# Side-chain requirements for a nanobody against a LysR substrate-binding protein

The target is a LysR substrate-binding domain-containing protein from Bacillales.

Target sequence: MKWEEKLSRWLGTQIEVHIEDQAGLDPIAPPKKMKLEKIRISEDQDFMQMYMSEHQFLAIPLRGEEHTSLISSEHGTILRSADIAAQLVYKVHFGF

Starting nanobody sequence: QVQLVESGGGLAQAGGSLRLSCAASGRTLSRYAIAWFRQPPGKEREFVAAGIFILNETYYADSVKGRFTISRDNAKNTVYLQMNSLKPEDTAVYYCAANRLILSDSSEYYDYWGQGTQVTVSS

Here is the predicted structure of the unmutated complex.
Amino acid sequence: MKWEEKLSRWLGTQIEVHIEDQAGLDPIAPPKKMKLEKIRISEDQDFMQMYMSEHQFLAIPLRGEEHTSLISSEHGTILRSADIAAQLVYKVHFGF
Amino acid sequence: QVQLVESGGGLAQAGGSLRLSCAASGRTLSRYAIAWFRQPPGKEREFVAAGIFILNETYYADSVKGRFTISRDNAKNTVYLQMNSLKPEDTAVYYCAANRLILSDSSEYYDYWGQGTQVTVSS
Repeated sequence: MKWEEKLSRWLGTQIEVHIEDQAGLDPIAPPKKMKLEKIRISEDQDFMQMYMSEHQFLAIPLRGEEHTSLISSEHGTILRSADIAAQLVYKVHFGF
Repeated sequence: QVQLVESGGGLAQAGGSLRLSCAASGRTLSRYAIAWFRQPPGKEREFVAAGIFILNETYYADSVKGRFTISRDNAKNTVYLQMNSLKPEDTAVYYCAANRLILSDSSEYYDYWGQGTQVTVSS
């Protein structure tokens, strides 16, 4: 199943983005809220672009299932994406 | 922690050009969105241009589209704003800002900011 299809039910909803620096070099940034309007996979297929408007988007790295997963629980749904080269983890919270 | 330093501001005549630089230290800019904002005298800060260069994505305010170009020299860890066909309305303090891969015209998404560089365009 394509990522666009997996996440389509969240279009039009507010999401919350947490970005964690695994190297510990940056201060922890506050979570960022945005309305999810559209999802597009980048031309090289390395990123998911989560649009909050026609020209504004968050870029989430895509790797195999080992590094990108969708986790659902009674507390909501989280898309977790690890960017090993950059030592970052993105967590996108849905349905909270 | 990334630190940003702007340079290249100054006085220009209408129709002239300037190139602003935003040099980064502490981290490479490869996993950042970089934006330029400006604050005209007596006005609120406004968006100018942004890019995520690893995606080859850029976005410009309508007021500067076609005149300004955002670019990167990855070897120097520096982002540029080339400003051509300058107008007196471009007079402002220009700020470089960065965040982790959110391309946006809203300043609220940018976590790291430079000190600003003054650009003055005379008629």

All structures and binding outcomes described here are computational predictions, not measurements.

## The central stretch of CDR3

According to the structural model, the replacement I102L decreases binding relative to the starting nanobody, which serves as the template until a variant improves on it. Ile102 of the binder rests against target Lys32 and Leu58, whereas leucine keeps only Leu58. Binder Asp105 also loses its hydrogen bond to target Gln56, and binder Tyr109 its contact with target Met52. New polar links, from binder Arg27 to the target Ala86 backbone and from binder Arg100 to target Asp21, apparently do not compensate.

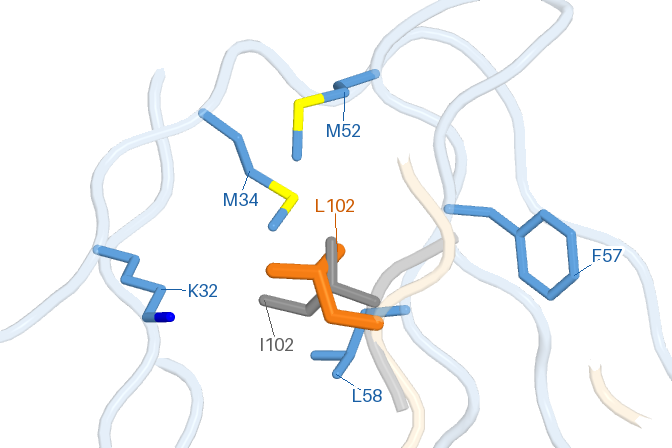
I102L is shown near target Lys32, Met52 and Leu58, with the old side chain in gray, the new one in orange and target residues in blue. In every panel, a dashed line is a polar contact in that particular model; a bond that most other predictions lack is treated as absent in the text.

The next round evaluates L101R, which hurts predicted binding. Binder Leu101 lies against target Ala59, and their backbones share a hydrogen bond. Arginine preserves both interactions, reaches target Phe47 and forms a salt bridge with target Asp83. These gains do not explain the decline, although the cost of partly burying a charge may contribute. The template keeps leucine.

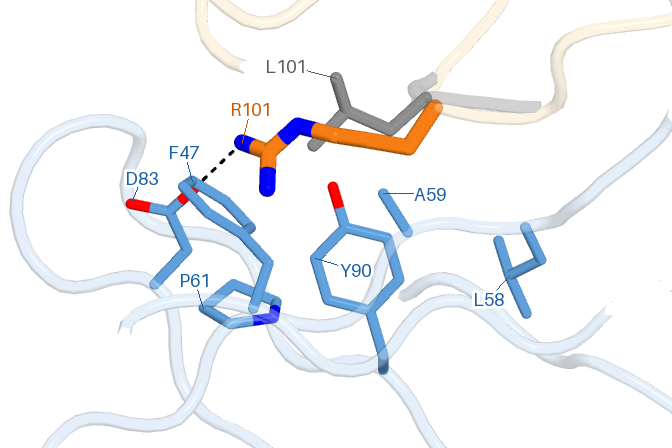
L101R is shown with target Phe47, Ala59 and Asp83.

Following the paired replacements I102L and S104R, modelled binding is reduced. Binder Leu102 here touches target Met34 as well as Lys32 and Leu58. Binder Arg104 retains serine's packing and hydrogen bond with target Gln56 and extends to target Met52, which loses its contact with binder Tyr109. Despite further gains nearby, the pair is not carried forward. Since I102L is unfavorable alone, the effect of S104R remains unresolved.

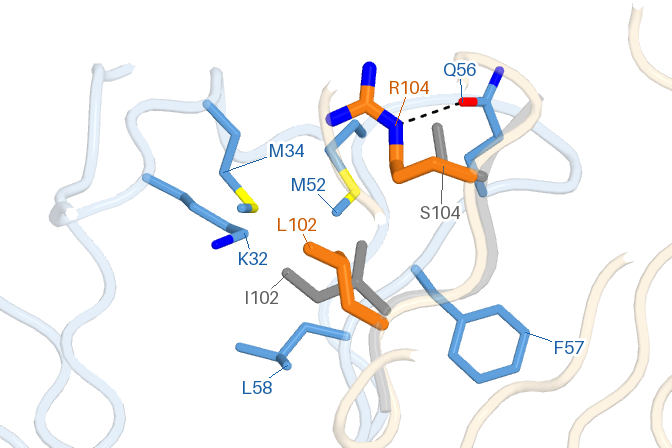
I102L and S104R are shown with target Lys32, Met34, Met52, Gln56 and Leu58.

Combining R31T in CDR1 with I102L makes predicted binding weaker. Binder Arg31 forms a salt bridge with target Asp83 but also sits near the like charge of target Arg63, while threonine has no stable partner. Binder Leu102 contacts target Lys32, Met52 and Leu58, and binder Leu101 gains target Phe47 and Pro61. Added packing again fails to bring an improvement, and this round alone cannot separate the two replacements. The template is unchanged.

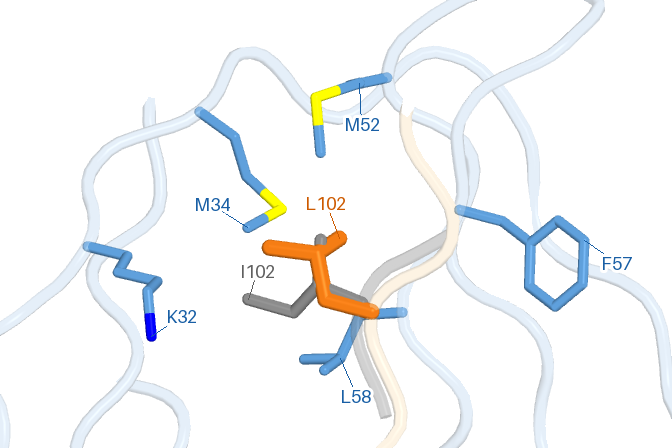
The I102L replacement of this pair is shown with target Lys32, Met52 and Leu58.

## CDR2 and CDR3 around target Phe57

It seems from the model that L103I, when placed in the template, is highly unfavorable to binding. Leu103 in CDR3 lies against target Phe57 and also pairs with it through a backbone hydrogen bond. With isoleucine, the nanobody cannot be placed reliably on the target. The two side chains are isomers, so shape is the likely cause: branching next to the backbone may disturb this close pairing.

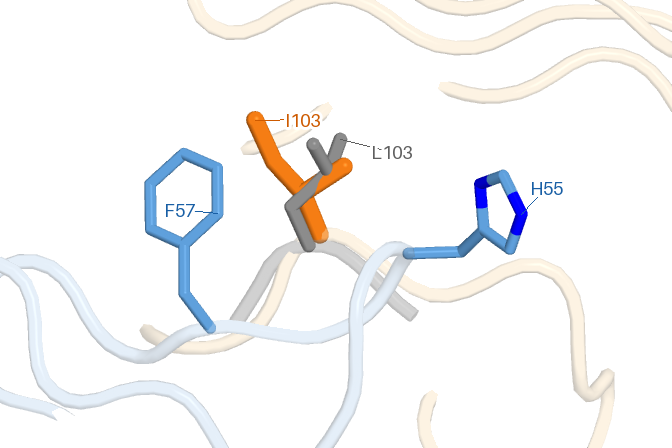
L103I is shown with target His55 and Phe57.

According to the structural model, L55R in CDR2 greatly decreases binding. Binder Leu55 nestles against the rings of target Phe47 and Phe57, and the arginine variant yields no trustworthy bound arrangement. A long, charged side chain is probably a poor match for this nonpolar patch.

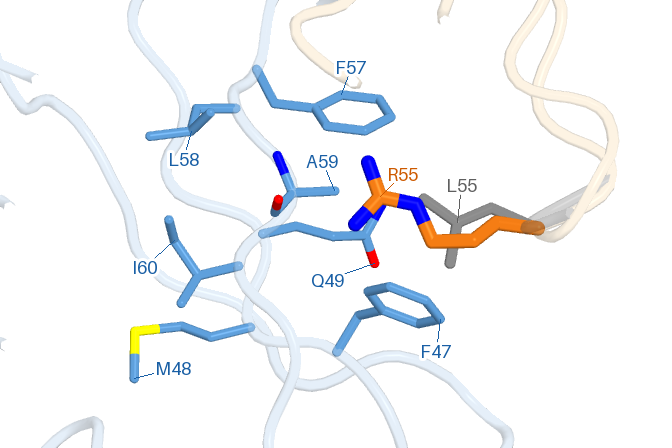
The L55R variant is laid onto the template's pose, near target Phe47, Gln49 and Phe57.

Binding is next evaluated for L103T, which hurts it severely in the prediction. Leucine's packing and backbone pairing with target Phe57 give way to a complex too uncertain to interpret. Threonine branches at the beta carbon, as isoleucine does, which supports the inference that this shape is unsuitable here. Its smaller size and polar hydroxyl may add to the penalty.

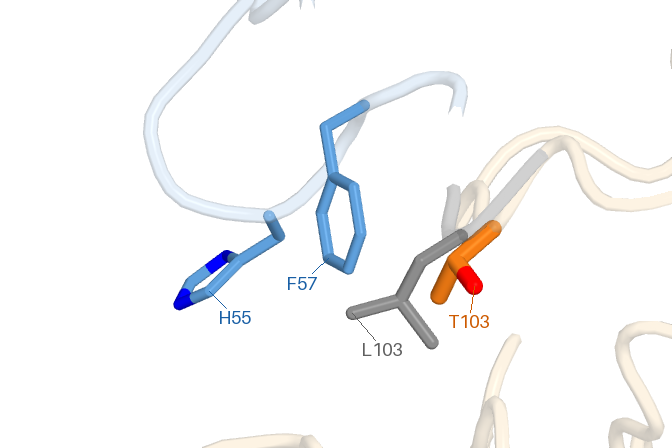
L103T is shown with target His55 and Phe57.

Following L55S, predicted binding is sharply reduced. The model settles on no dependable binding mode, and serine is presumably too short and polar to cover target Phe47 and Phe57 as leucine does. With both a large and a small polar residue faring badly, binder position 55 appears to need hydrophobic surface.

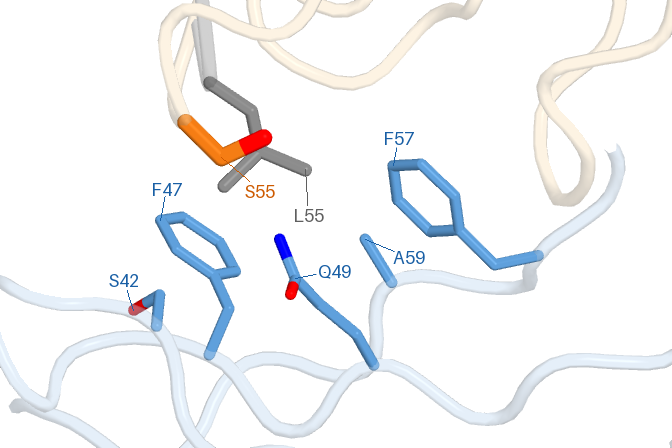
L55S is shown with target Phe47, Gln49 and Phe57.

L103F makes computed binding weaker. Binder Phe103 keeps leucine's packing and backbone hydrogen bond with target Phe57 and additionally touches target His55. The loss is milder than with isoleucine or threonine, perhaps because phenylalanine, like leucine, is unbranched at the beta carbon, though its ring may fit less well. The template retains both Leu55 and Leu103.

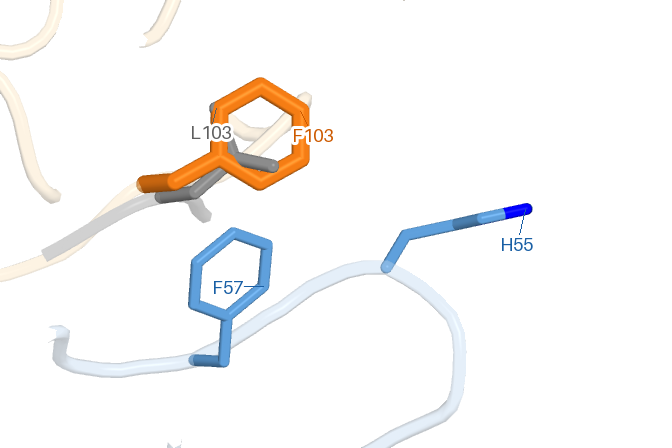
L103F is shown with target His55 and Phe57.

## CDR3 near target Lys32 and Ala59

In the template, Y109K seems largely inconsequential for predicted binding. Binder Tyr109 leans on target Lys32 and Met52 and forms a hydrogen bond to the backbone of target Lys33, whereas lysine only grazes these residues. The tyrosine contacts therefore appear to contribute little on balance. The replacement offers no clear advantage and is not adopted.

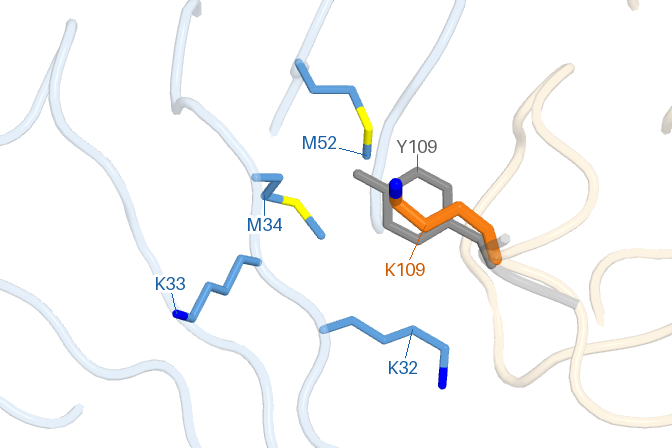
Y109K is shown with target Lys32, Lys33 and Met52.

The structural model indicates that L101Y decreases binding. Binder Tyr101 maintains leucine's interactions with target Ala59 and adds contacts with the aromatic target residues Phe47 and Tyr90. The contacts offer no clear reason for the loss, and leucine stays in the template.

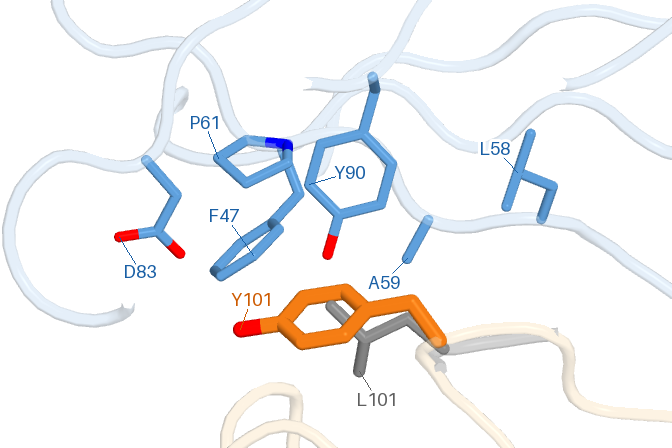
L101Y is shown with target Phe47, Ala59 and Tyr90.

The next round evaluates I102Y, which hurts modelled binding. Tyrosine keeps isoleucine's contacts with target Lys32 and Leu58 and spreads to target Val17 and Met52. Neither this larger ring nor the equally sized leucine matches isoleucine, suggesting that precise shape matters more than reach at binder position 102. The starting nanobody remains the template.

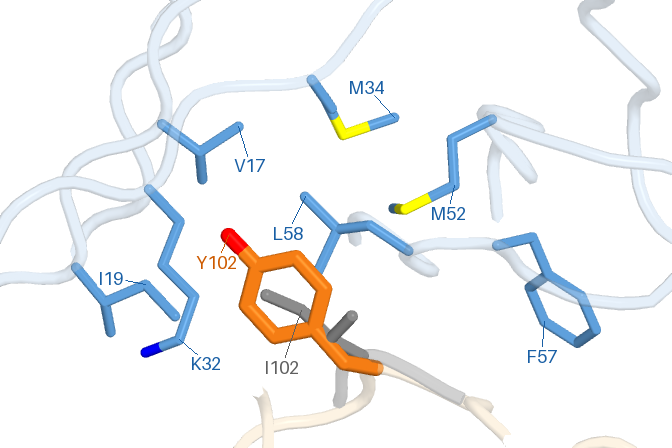
I102Y is shown with target Val17, Lys32, Met52 and Leu58.

## The CDR1 edge

R31T on its own makes predicted binding stronger. Threonine has no persistent target contact, so the binder gives up its salt bridge to target Asp83 but also withdraws a positive charge from beside target Arg63. Relief of that repulsion plausibly outweighs the lost attraction. At target Gln56, binder Asp105 gains a backbone hydrogen bond while binder Ser104 loses its packing. The result points to I102L as the liability in the earlier combination, and R31T enters the template.

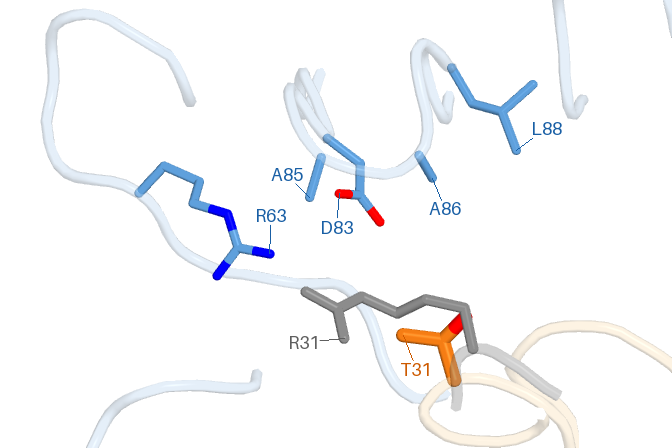
R31T is shown with target Arg63 and Asp83.

It seems that Y32L, when placed in this new template, is favorable to computed binding. Binder Tyr32 forms a hydrogen bond with target Asp26 in the starting nanobody, but has no lasting target contact once R31T is present, and leucine has none either. Binder Arg27 does gain a hydrogen bond to the backbone of target Ala86. Direct contacts at position 32 cannot explain the benefit, which may arise from a change in how the loop sits. Y32L joins R31T in the template.

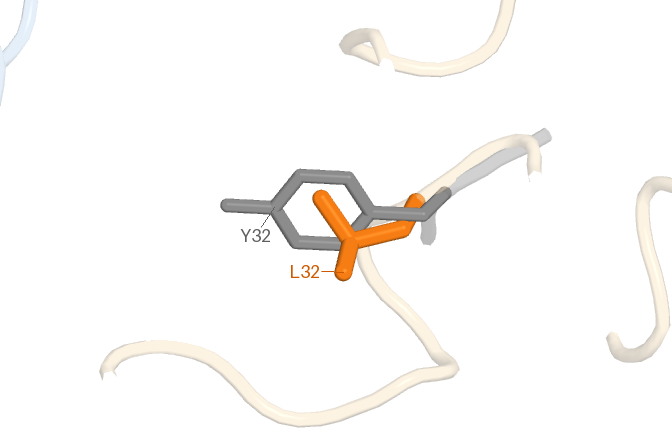
Y32L is shown with no target residue close enough to be drawn.

## CDR3 near target Ile19 and Tyr90

Following L101Y in the template carrying R31T and Y32L, predicted binding is greatly reduced. Binder Leu101 here contacts target Ala59 and Pro61. Tyrosine keeps the backbone hydrogen bond to Ala59, but its ring lies instead among target Val17, Ile19, Lys32, Leu58 and Tyr90, with a hydrogen bond to Lys32. Binder Asp105 loses its backbone hydrogen bond with target Gln56, and binder Tyr109 its bond to the target Lys33 backbone. Accommodating the ring may thus unsettle the rest of CDR3. Tyrosine is unfavorable in both backgrounds and is again set aside.

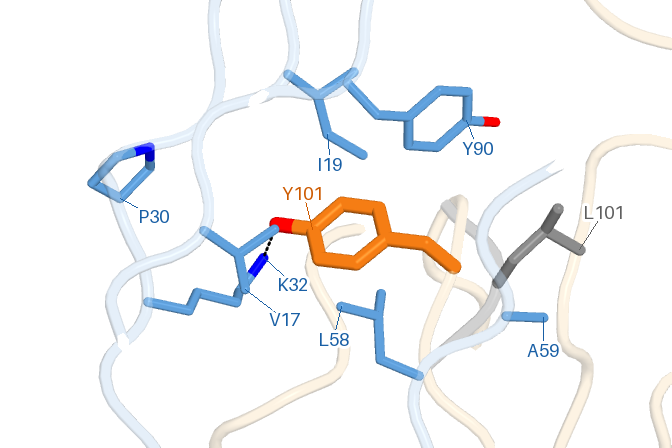
L101Y is shown with target Val17, Ile19, Lys32, Leu58 and Tyr90.

According to the structural model, R100Y together with L101R increases binding. Binder Arg100 lies along target Ile19 and Leu88 and forms a salt bridge with target Asp26. Tyrosine gives up that bridge, keeps the nonpolar contacts and adds target Ile28 and Ala29, a surface well suited to an aromatic ring. Binder Arg101 preserves the interactions with target Ala59, exchanges target Pro61 for Phe47, and forms a salt bridge with target Asp83 and a hydrogen bond with target Tyr90.

Elsewhere, binder Tyr112 gains a hydrogen bond to the target Ile28 backbone. Binder Gln1 loses its backbone pairing with target Leu25, and binder Arg27 its salt bridges with target Asp21 and Asp26. L101R is unfavorable alone in the starting nanobody, so it may benefit here from removal of the neighboring positive charge. However, R100Y is not tested separately and CDR1 also differs, so the credit belongs to the pair. Both replacements are carried forward.

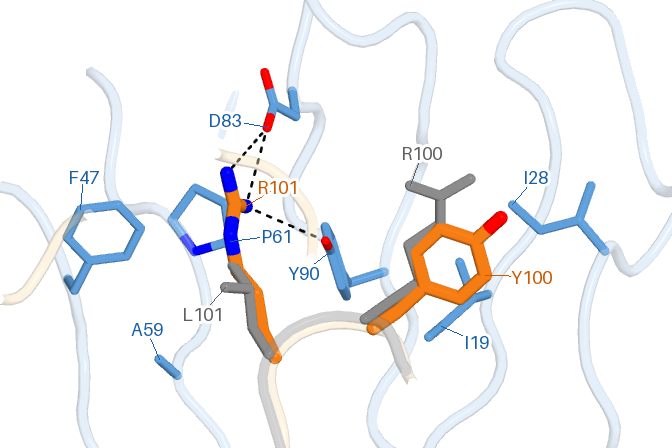
R100Y and L101R are shown with target Ile19, Ile28, Phe47, Ala59, Asp83 and Tyr90.

## The whole interface

The best design overall carries R31T, Y32L, R100Y and L101R. It is predicted to bind far better than the starting nanobody, and its interface is modelled with confidence.

Final nanobody sequence: QVQLVESGGGLAQAGGSLRLSCAASGRTLSTLAIAWFRQPPGKEREFVAAGIFILNETYYADSVKGRFTISRDNAKNTVYLQMNSLKPEDTAVYYCAANYRILSDSSEYYDYWGQGTQVTVSS

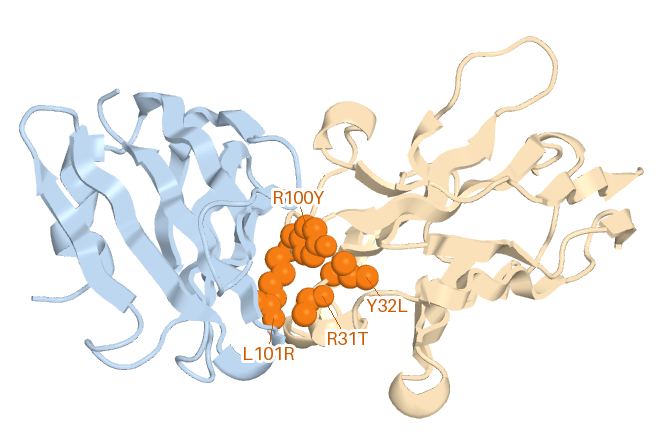
The final complex is shown with the target in pale blue, the binder in pale orange and the side chains that differ from the start as orange spheres.

The predictions favor a binder whose CDR3 backbone pairs with a target strand, position 101 with target Ala59 and position 103 with target Phe57, supported by closely fitting aliphatic side chains. Among the residues tried, leucine is preferred at binder position 55, over target Phe47 and Phe57, and at position 103, also on Phe57. Isoleucine is preferred at binder position 102, against target Lys32 and Leu58.

Beside this core, the predictions favor binder Tyr100 and Arg101 together, with the ring on the nonpolar surface around target Ile19 and the charge directed at target Asp83. In CDR1 they favor the uncharged Thr31 and Leu32, although neither holds a steady contact, while binder position 109 tolerates lysine in place of tyrosine.

On the binder, the predictions disfavor polar or charged residues at position 55, beta-branched residues and to a lesser degree phenylalanine at 103, leucine or tyrosine at 102, and tyrosine at 101. Positive charge close to target Arg63 also appears best avoided. Extra contacts alone are a poor guide on this surface, since several larger side chains touch more of the target and still lower predicted binding.